Target: transglutaminase-like domain-containing protein, from bacteria.

Target sequence: MTLDIEEATAASAVLDYHHSAVRLFVEDAGCYRAPHMAGAVERLHDAVRDGIDYNVFNVPLHEQLSASAVATHGVGFCLHKSLLFVTGCRKLGVPAILCSDSVTNHVADSAMLELVGGAEFLHWYARIYLNGRWIKAAPIFNALLCGLYGIEVLRFDPHRDSVRQPYRGGSRMQYRGRERWYPNPDMREILRVIREKHPRMVVASGRTPASHALRAPAGQDCARSAD
Starting binder sequence: GLTPEQRAERKQMMLDANSAGHNYLQRLLHKEYERLLAMKAASSSKKRRKELEEMEEEVLEKARVVMKVHAALYFAIMALP

Modelled complex:
Amino acid sequence: MTLDIEEATAASAVLDYHHSAVRLFVEDAGCYRAPHMAGAVERLHDAVRDGIDYNVFNVPLHEQLSASAVATHGVGFCLHKSLLFVTGCRKLGVPAILCSDSVTNHVADSAMLELVGGAEFLHWYARIYLNGRWIKAAPIFNALLCGLYGIEVLRFDPHRDSVRQPYRGGSRMQYRGRERWYPNPDMREILRVIREKHPRMVVASGRTPASHALRAPAGQDCARSAD
Amino acid sequence: GLTPEQRAERKQMMLDANSAGHNYLQRLLHKEYERLLAMKAASSSKKRRKELEEMEEEVLEKARVVMKVHAALYFAIMALP
């Protein structure tokens, strides 16, 4: 399927790059001070990766979620960071779409596994049109998180895909080949897709549950309890 | 006294405050960790690089403690009437 460049540069309620929060985020990342577009995109990538706190618990996930809300709240997981990155790219005039695929999560703890229902999770990332081709990018884990998880920081490269998170020992994030494209993301559909794959993530509060609410009564059989 | 709905709202406000404090401390630790990584990348001394790696591990341990305190505060909040 061929992507429509006009569709991939349009603003929408979700990809709301006319909102001042998105304009400020792109400006503060230093994108307009870059000498060329690839450098501007790299600055945006790094600002999203490093400037939005990563968390899967107690974060907004509801029908009115938007890139400007992500920029304002400053917290999210791969969906939130990818929405902001796609929106920022479109603000810079770079065609960009949101994508999803299933991946094997090599860094999940027991709370994450309970939230998502296993080691395979729905991963969100971007495809952007740069230097005459579409490339993948996933500006997700900052250096502290990478240190905590024993993985290497994923660097943006304008000439190739930047989505395969390196793990210690040389392995990489394993994509399962079920990619979907969202050139005009609709949060009702995204929530339906997440609910089908990860039913515990989408709850009435409009925020993902707190990790301790999922596991608190378990008597945890981790090294401390032998039930 | 508070209604069940008012108690739930109070607890959610406390949970949000706990999350905000946790996120703030993790941001500070992230900035320190990046500073140490930059200093290590700029150092040619094997002794200095080893000292910086020890400091990096101290920051990681602080981050783990911040996560544990956050969890303990969650349980304390949920135990309130």

Every structure described here, and every gain, loss or tie, is a computational estimate and not a measurement.

## Candidate 1: R27S and L29E

Both substitutions sit on the binder's helix 1. In the starting design, which is the first lead, R27 packs on the target's loop residue D53 and forms a salt bridge with it. L29 only grazes the target's L144. Set against the current lead, the R27S/L29E variant has predicted binding that is far inferior, so the lead stands. S27 keeps only a slight touch on D53, and E29 still just grazes L144. A likely factor is the lost charge pair, since serine cannot replace arginine's positive charge beside an aspartate.

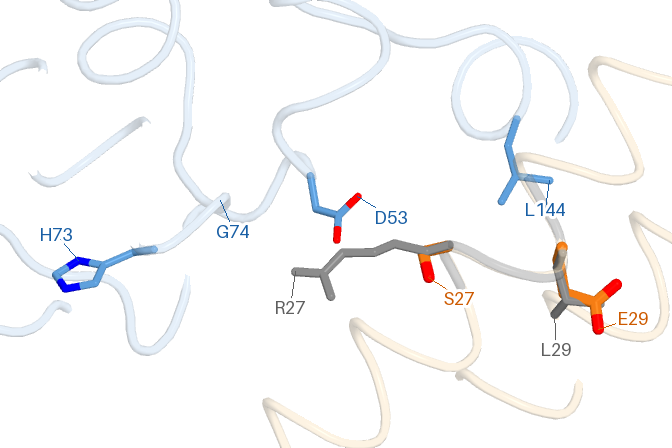
R27S and L29E near the target's D53 and L144, with the old side chains in gray, the new ones in orange and the target's residues in blue. Throughout, dashed lines are the polar contacts of just the one model drawn; only those that persist from model to model count as bonds in the text.

## Candidate 2: L60E and Y74W

Both positions are on helix 2. L60 packs on the target's G147 and L148, while Y74 packs on A210, H212 and A213. Next to the current lead, the L60E/Y74W variant is predicted to bind the target much worse, and the lead is kept. E60 holds on to L148 but loses G147, and W74 keeps only A210. Placing a charged carboxylate against a leucine probably costs something, though the two changes cannot be separated.

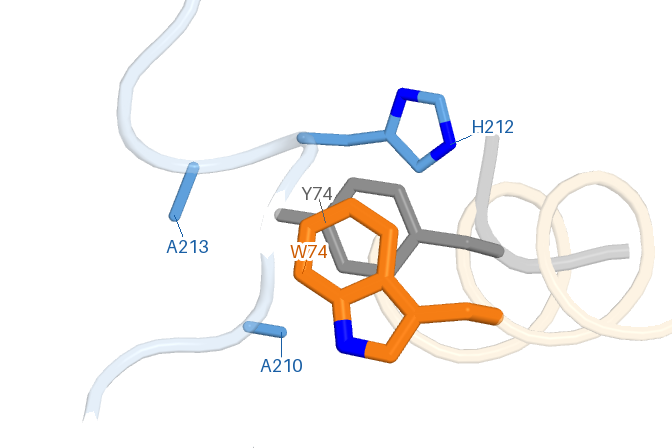
Y74W beside the target's A210, H212 and A213.

## Candidate 3: L15N and H70S

L15, on helix 1, brushes the target's N58. H70, on helix 2, has no steady contact. The predicted grip of the L15N/H70S variant on the target loosens, by a clear but not drastic margin, and the lead is unchanged. The binder shifts in its modelled pose. N15 now makes a backbone H-bond to N58, packs on A210 and H-bonds to H212; H30 gains an H-bond to N142, and Y74 loses A210. On contacts alone this looks like a gain, so they do not explain the result.

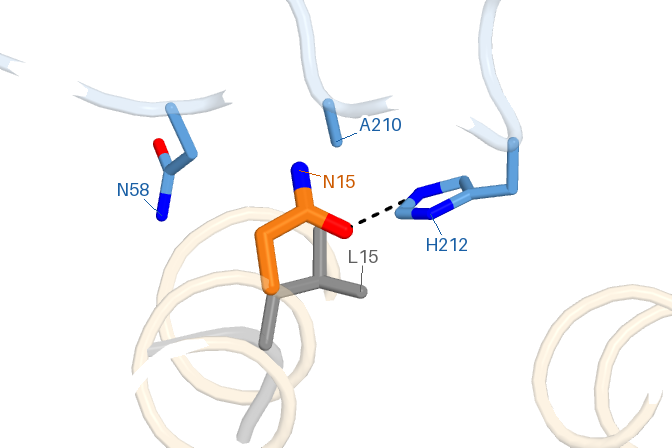
L15N near the target's N58, A210 and H212.

## Candidate 4: Q26E and A71P

Q26 on helix 1 skims the target's L144, and A71 on helix 2 skims H212. The Q26E/A71P variant is predicted to bind the target far worse, and the lead remains in place. The model gives no dependable placement for this variant, so its new contacts cannot be read. Proline fits poorly inside a helix, which may be part of the problem.

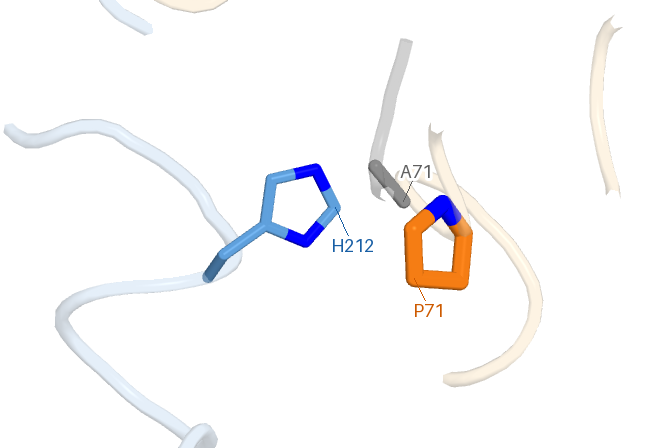
A71P near the target's H212, with the variant laid onto the earlier design's pose.

## Candidate 5: A71L and Y74H

These two helix 2 positions start with A71 lightly touching the target's H212 and Y74 packed on A210, H212 and A213. Set against the current lead, the A71L/Y74H variant has predicted binding that is plainly inferior, and the lead holds. L71 now only skims S211, and H74 packs on A210 alone. The smaller, more polar histidine ring probably covers less of this surface than tyrosine does.

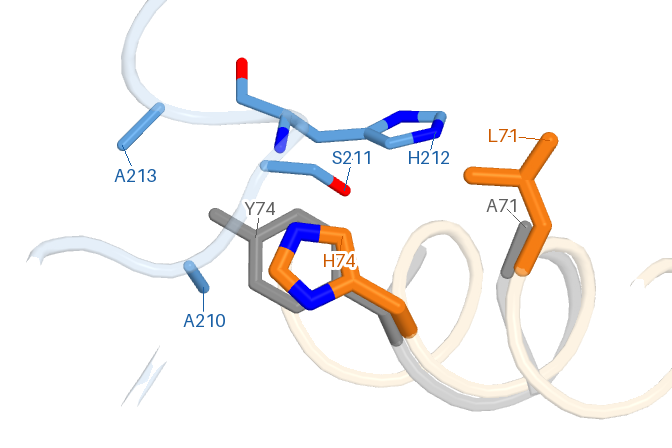
A71L and Y74H near the target's A210, S211, H212 and A213.

## Candidate 6: L15P and L60H

L15 on helix 1 grazes the target's N58, and L60 on helix 2 packs on G147 and L148. Next to the current lead, the L15P/L60H variant is predicted to bind the target much worse, so it is not carried forward. Its modelled position is too uncertain to assign contacts. One plausible cause is again a proline disturbing a helix, here helix 1.

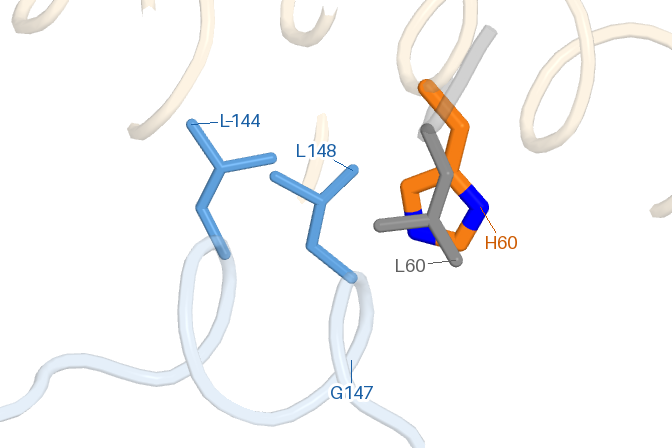
L60H near the target's L144, G147 and L148.

## Candidate 7: R64F and A71L

Both residues are on helix 2 and at the margin of the interface: R64 grazes the target's L148, and A71 grazes H212. The predicted grip of the R64F/A71L variant on the target loosens greatly, and the lead stays. F64 still only grazes L148, L71 skims S211, and Y74 gains an H-bond to the backbone of A210. Nothing in these contacts accounts for so large a drop.

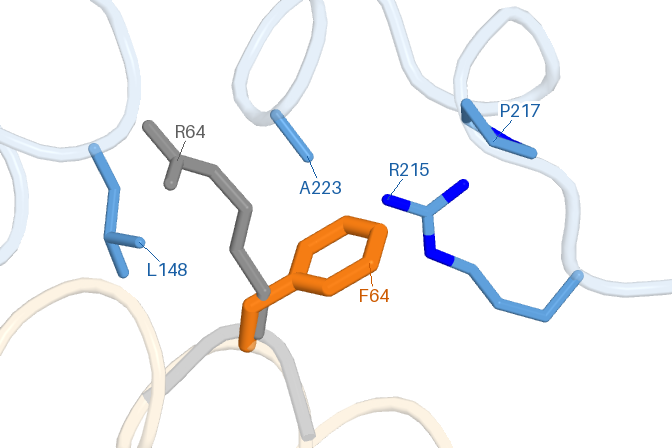
R64F near the target's L148, R215, P217 and A223.

## Candidate 8: L29V, H30N and F75Y

On helix 1, L29 grazes the target's L144, and H30 packs on D50, N142 and L144. On helix 2, F75 packs on H212 and A216. The L29V/H30N/F75Y variant is predicted to bind the target better, and it becomes the current lead.

The modelled pose shifts. V29 packs on L144. N30 also packs there and H-bonds to N142 and to the backbone of L144. Y75 now packs on F57, A111 and E114 and H-bonds to the backbone of A111 and L115. Elsewhere, L15 gains a backbone H-bond to N58, H70 packs on F57 and H-bonds to N55, and Y74 leaves A210. Tyrosine's hydroxyl probably helps, since it lets an aromatic ring also form H-bonds, but the three changes arrive together.

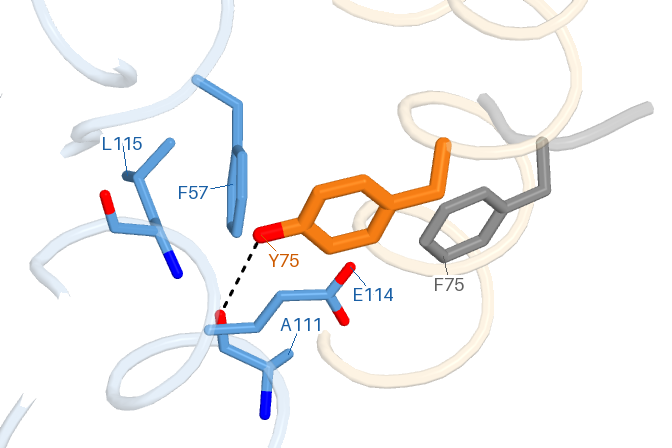
F75Y near the target's F57, A111, E114 and L115, with the old binder laid onto the new pose.

## Candidate 9: E9G and D16E

Both are on helix 1. E9 has no steady contact; D16 H-bonds to the target's N58 and forms a salt bridge with R207. Set against the current lead, the E9G/D16E variant has predicted binding that is indistinguishable, and the lead is retained. E16 keeps the salt bridge but loses N58, S19 also loses its H-bond to N58, and H70 packs on N55. Glutamate carries the same charge as aspartate, which may be why the swap is tolerated.

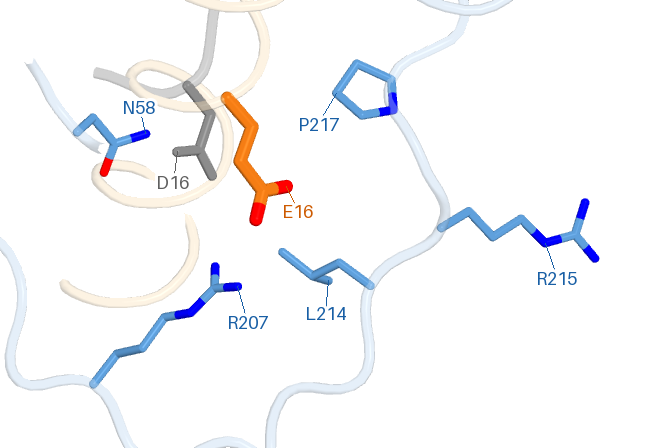
D16E near the target's N58 and R207.

## Candidate 10: Q12E, S19G and Y74K

In the lead, Q12 and S19 on helix 1 each H-bond to the target's N58, while Y74 on helix 2 packs on F57, N58 and A204. Next to the current lead, the Q12E/S19G/Y74K variant is predicted to bind the target much worse, and the lead is kept. No reliable placement emerges, so the new contacts are unknown. Lysine has no aromatic ring to set against F57, a possible contributor among three changes.

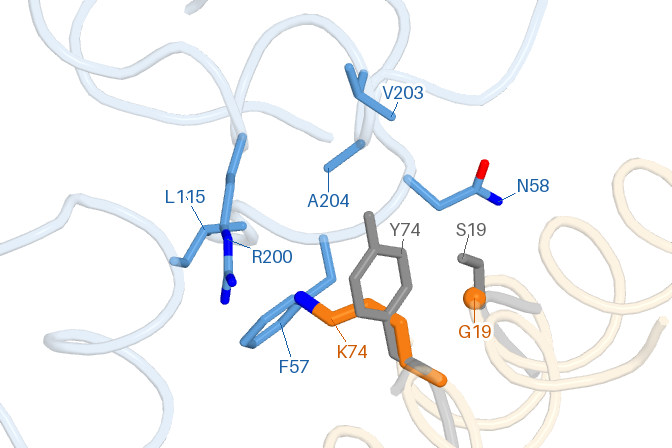
S19G and Y74K near the target's F57, N58 and A204.

## Candidate 11: S19E and L37G

Both lie on helix 1. S19 H-bonds to the target's N58, and L37 lightly touches A143. The predicted grip of the S19E/L37G variant on the target loosens greatly, leaving the lead as it was. The model does not settle on a trustworthy pose. Glycine makes helices more flexible, which may hurt, but the larger, charged E19 could equally be at fault.

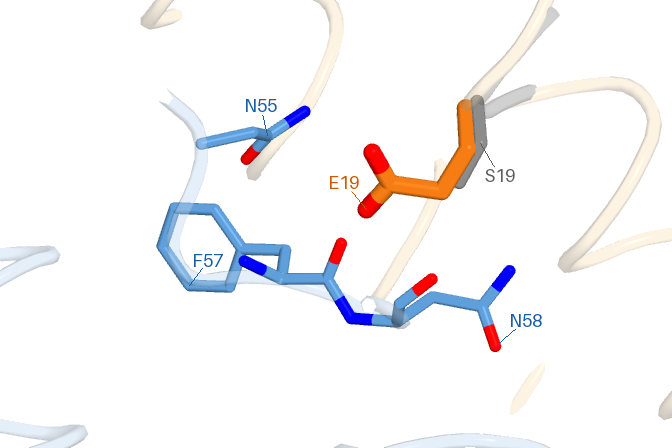
S19E near the target's N55, F57 and N58, with the variant laid onto the earlier design's pose.

## Candidate 12: D16E and Y74R

D16 on helix 1 H-bonds to the target's N58 and pairs with R207; Y74 on helix 2 packs on F57, N58 and A204. The D16E/Y74R variant is predicted to bind the target far worse, and the lead does not change. Its placement is too doubtful to read contacts from. D16E came through candidate 9 without a predicted loss, so suspicion falls on Y74R, which swaps an aromatic ring for a positive charge.

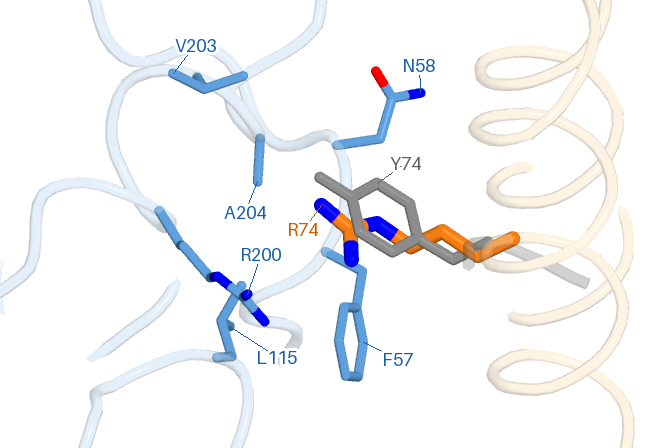
Y74R near the target's F57, N58, R200 and A204.

## Candidate 13: R27N, Y74R and Y75F

R27 on helix 1 packs on the target's D53 and forms a salt bridge with it. On helix 2, Y74 packs on F57, N58 and A204, and Y75 packs on F57, A111 and E114 while H-bonding to the backbone of A111 and L115. Set against the current lead, the R27N/Y74R/Y75F variant has predicted binding that is far inferior, so the lead survives. The modelled pose is again unreliable. Asparagine lacks the charge to pair with D53, and that is one likely cost among several.

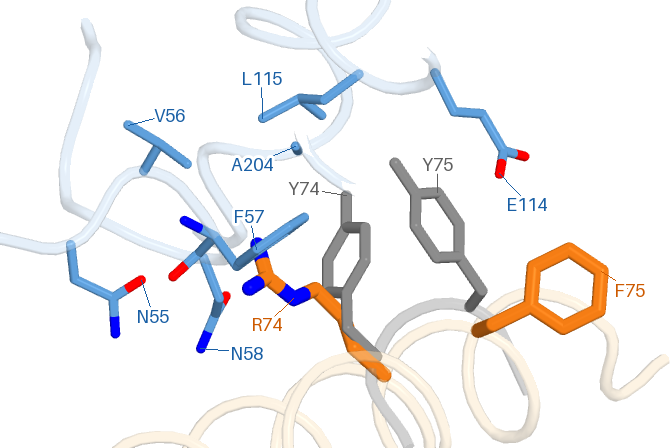
Y74R and Y75F near the target's F57, N58, E114 and L115.

## Candidate 14: D16E and A63W

D16 on helix 1 H-bonds to the target's N58 and pairs with R207; A63 on helix 2 packs on L144 and L148. Next to the current lead, the D16E/A63W variant is predicted to bind the target equally well, and the lead stays. E16 keeps only the salt bridge. W63 packs on the same two leucines, R64 and M67 now pack on L148, and Q12 loses its H-bond to N58. The added greasy contact may offset the lost H-bonds.

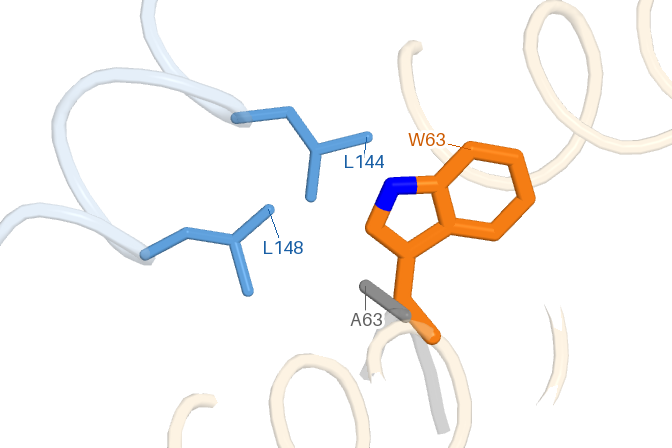
A63W against the target's L144 and L148.

## Candidate 15: L60I and Y75E

Both are on helix 2. L60 packs on the target's G147 and L148; Y75 packs on F57, A111 and E114 and H-bonds to the backbone of A111 and L115. The predicted grip of the L60I/Y75E variant on the target loosens greatly, and the lead is untouched. I60 keeps both contacts, while E75 is left with an H-bond to S110.

The pose shifts too: S19 packs on N58 instead of H-bonding to it, N30 H-bonds to D53, R64 packs on L148, A63 loses L148, and H70 loses N55. Glutamate offers no ring for F57 and puts a negative charge near E114, a likely penalty.

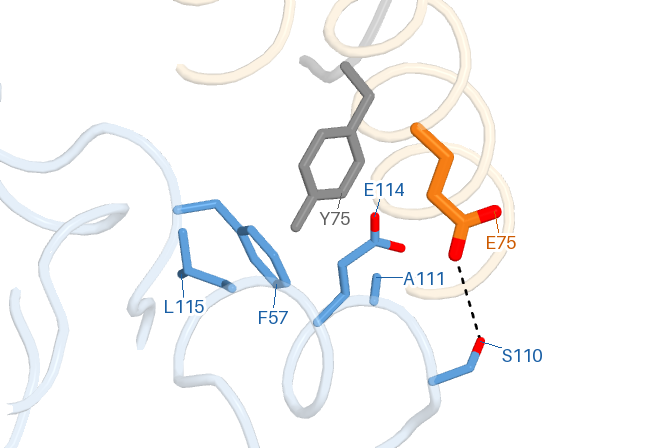
Y75E near the target's F57, S110, A111, E114 and L115.

## Candidate 16: V29L and L60K

V29 on helix 1 packs on the target's L144, and L60 on helix 2 packs on G147 and L148. The V29L/L60K variant is predicted to bind the target better, and it replaces the lead. L29, the starting residue restored, only grazes L144, and N30 no longer packs there. K60 still packs on G147 and L148, R64 packs on L148, and M67 packs on L145. Lysine's long carbon chain can probably cover the leucine while its charge stays in water.

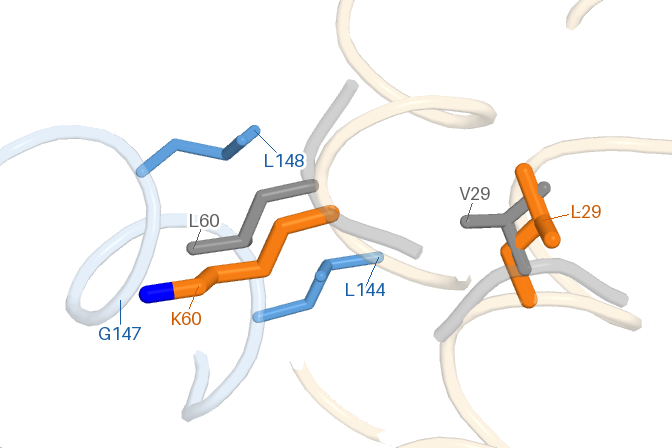
V29L and L60K near the target's L144, G147 and L148.

## What this target wants from a binder

The last lead is the best design overall, predicted to bind far better than the start. It differs from it by H30N, L60K and F75Y.

Final binder sequence: GLTPEQRAERKQMMLDANSAGHNYLQRLLNKEYERLLAMKAASSSKKRRKELEEMEEEVKEKARVVMKVHAALYYAIMALP

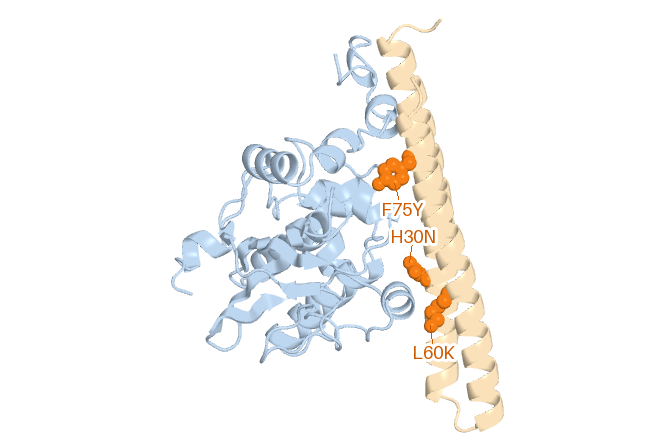
The whole final complex, with the target in pale blue, the binder in pale orange and the side chains that differ from the start as orange spheres.

The predictions favor aromatic side chains at binder positions 74 and 75, facing the target's F57. Tyrosine at 75 also reaches the backbone of A111 and L115. Every replacement of Y74 appears in a losing candidate, though always with other changes.

On helix 1, they favor arginine at 27 to pair with D53, and small or polar residues at 12, 16 and 19 around N58. Position 16 accepts aspartate or glutamate; changes at 12 and 19 appear only in losing combinations.

Against G147 and L148, lysine at 60 is the one replacement found in an improved design; glutamate, histidine and isoleucine all appear in losing ones, each with a partner that may share the blame. Position 63 tolerates alanine or tryptophan, and position 29 leucine or valine.

The predictions advise against proline within either helix, and against losing the ring at 74 or 75. E34 remains close to the target's D50, a like-charge pairing that no candidate tests.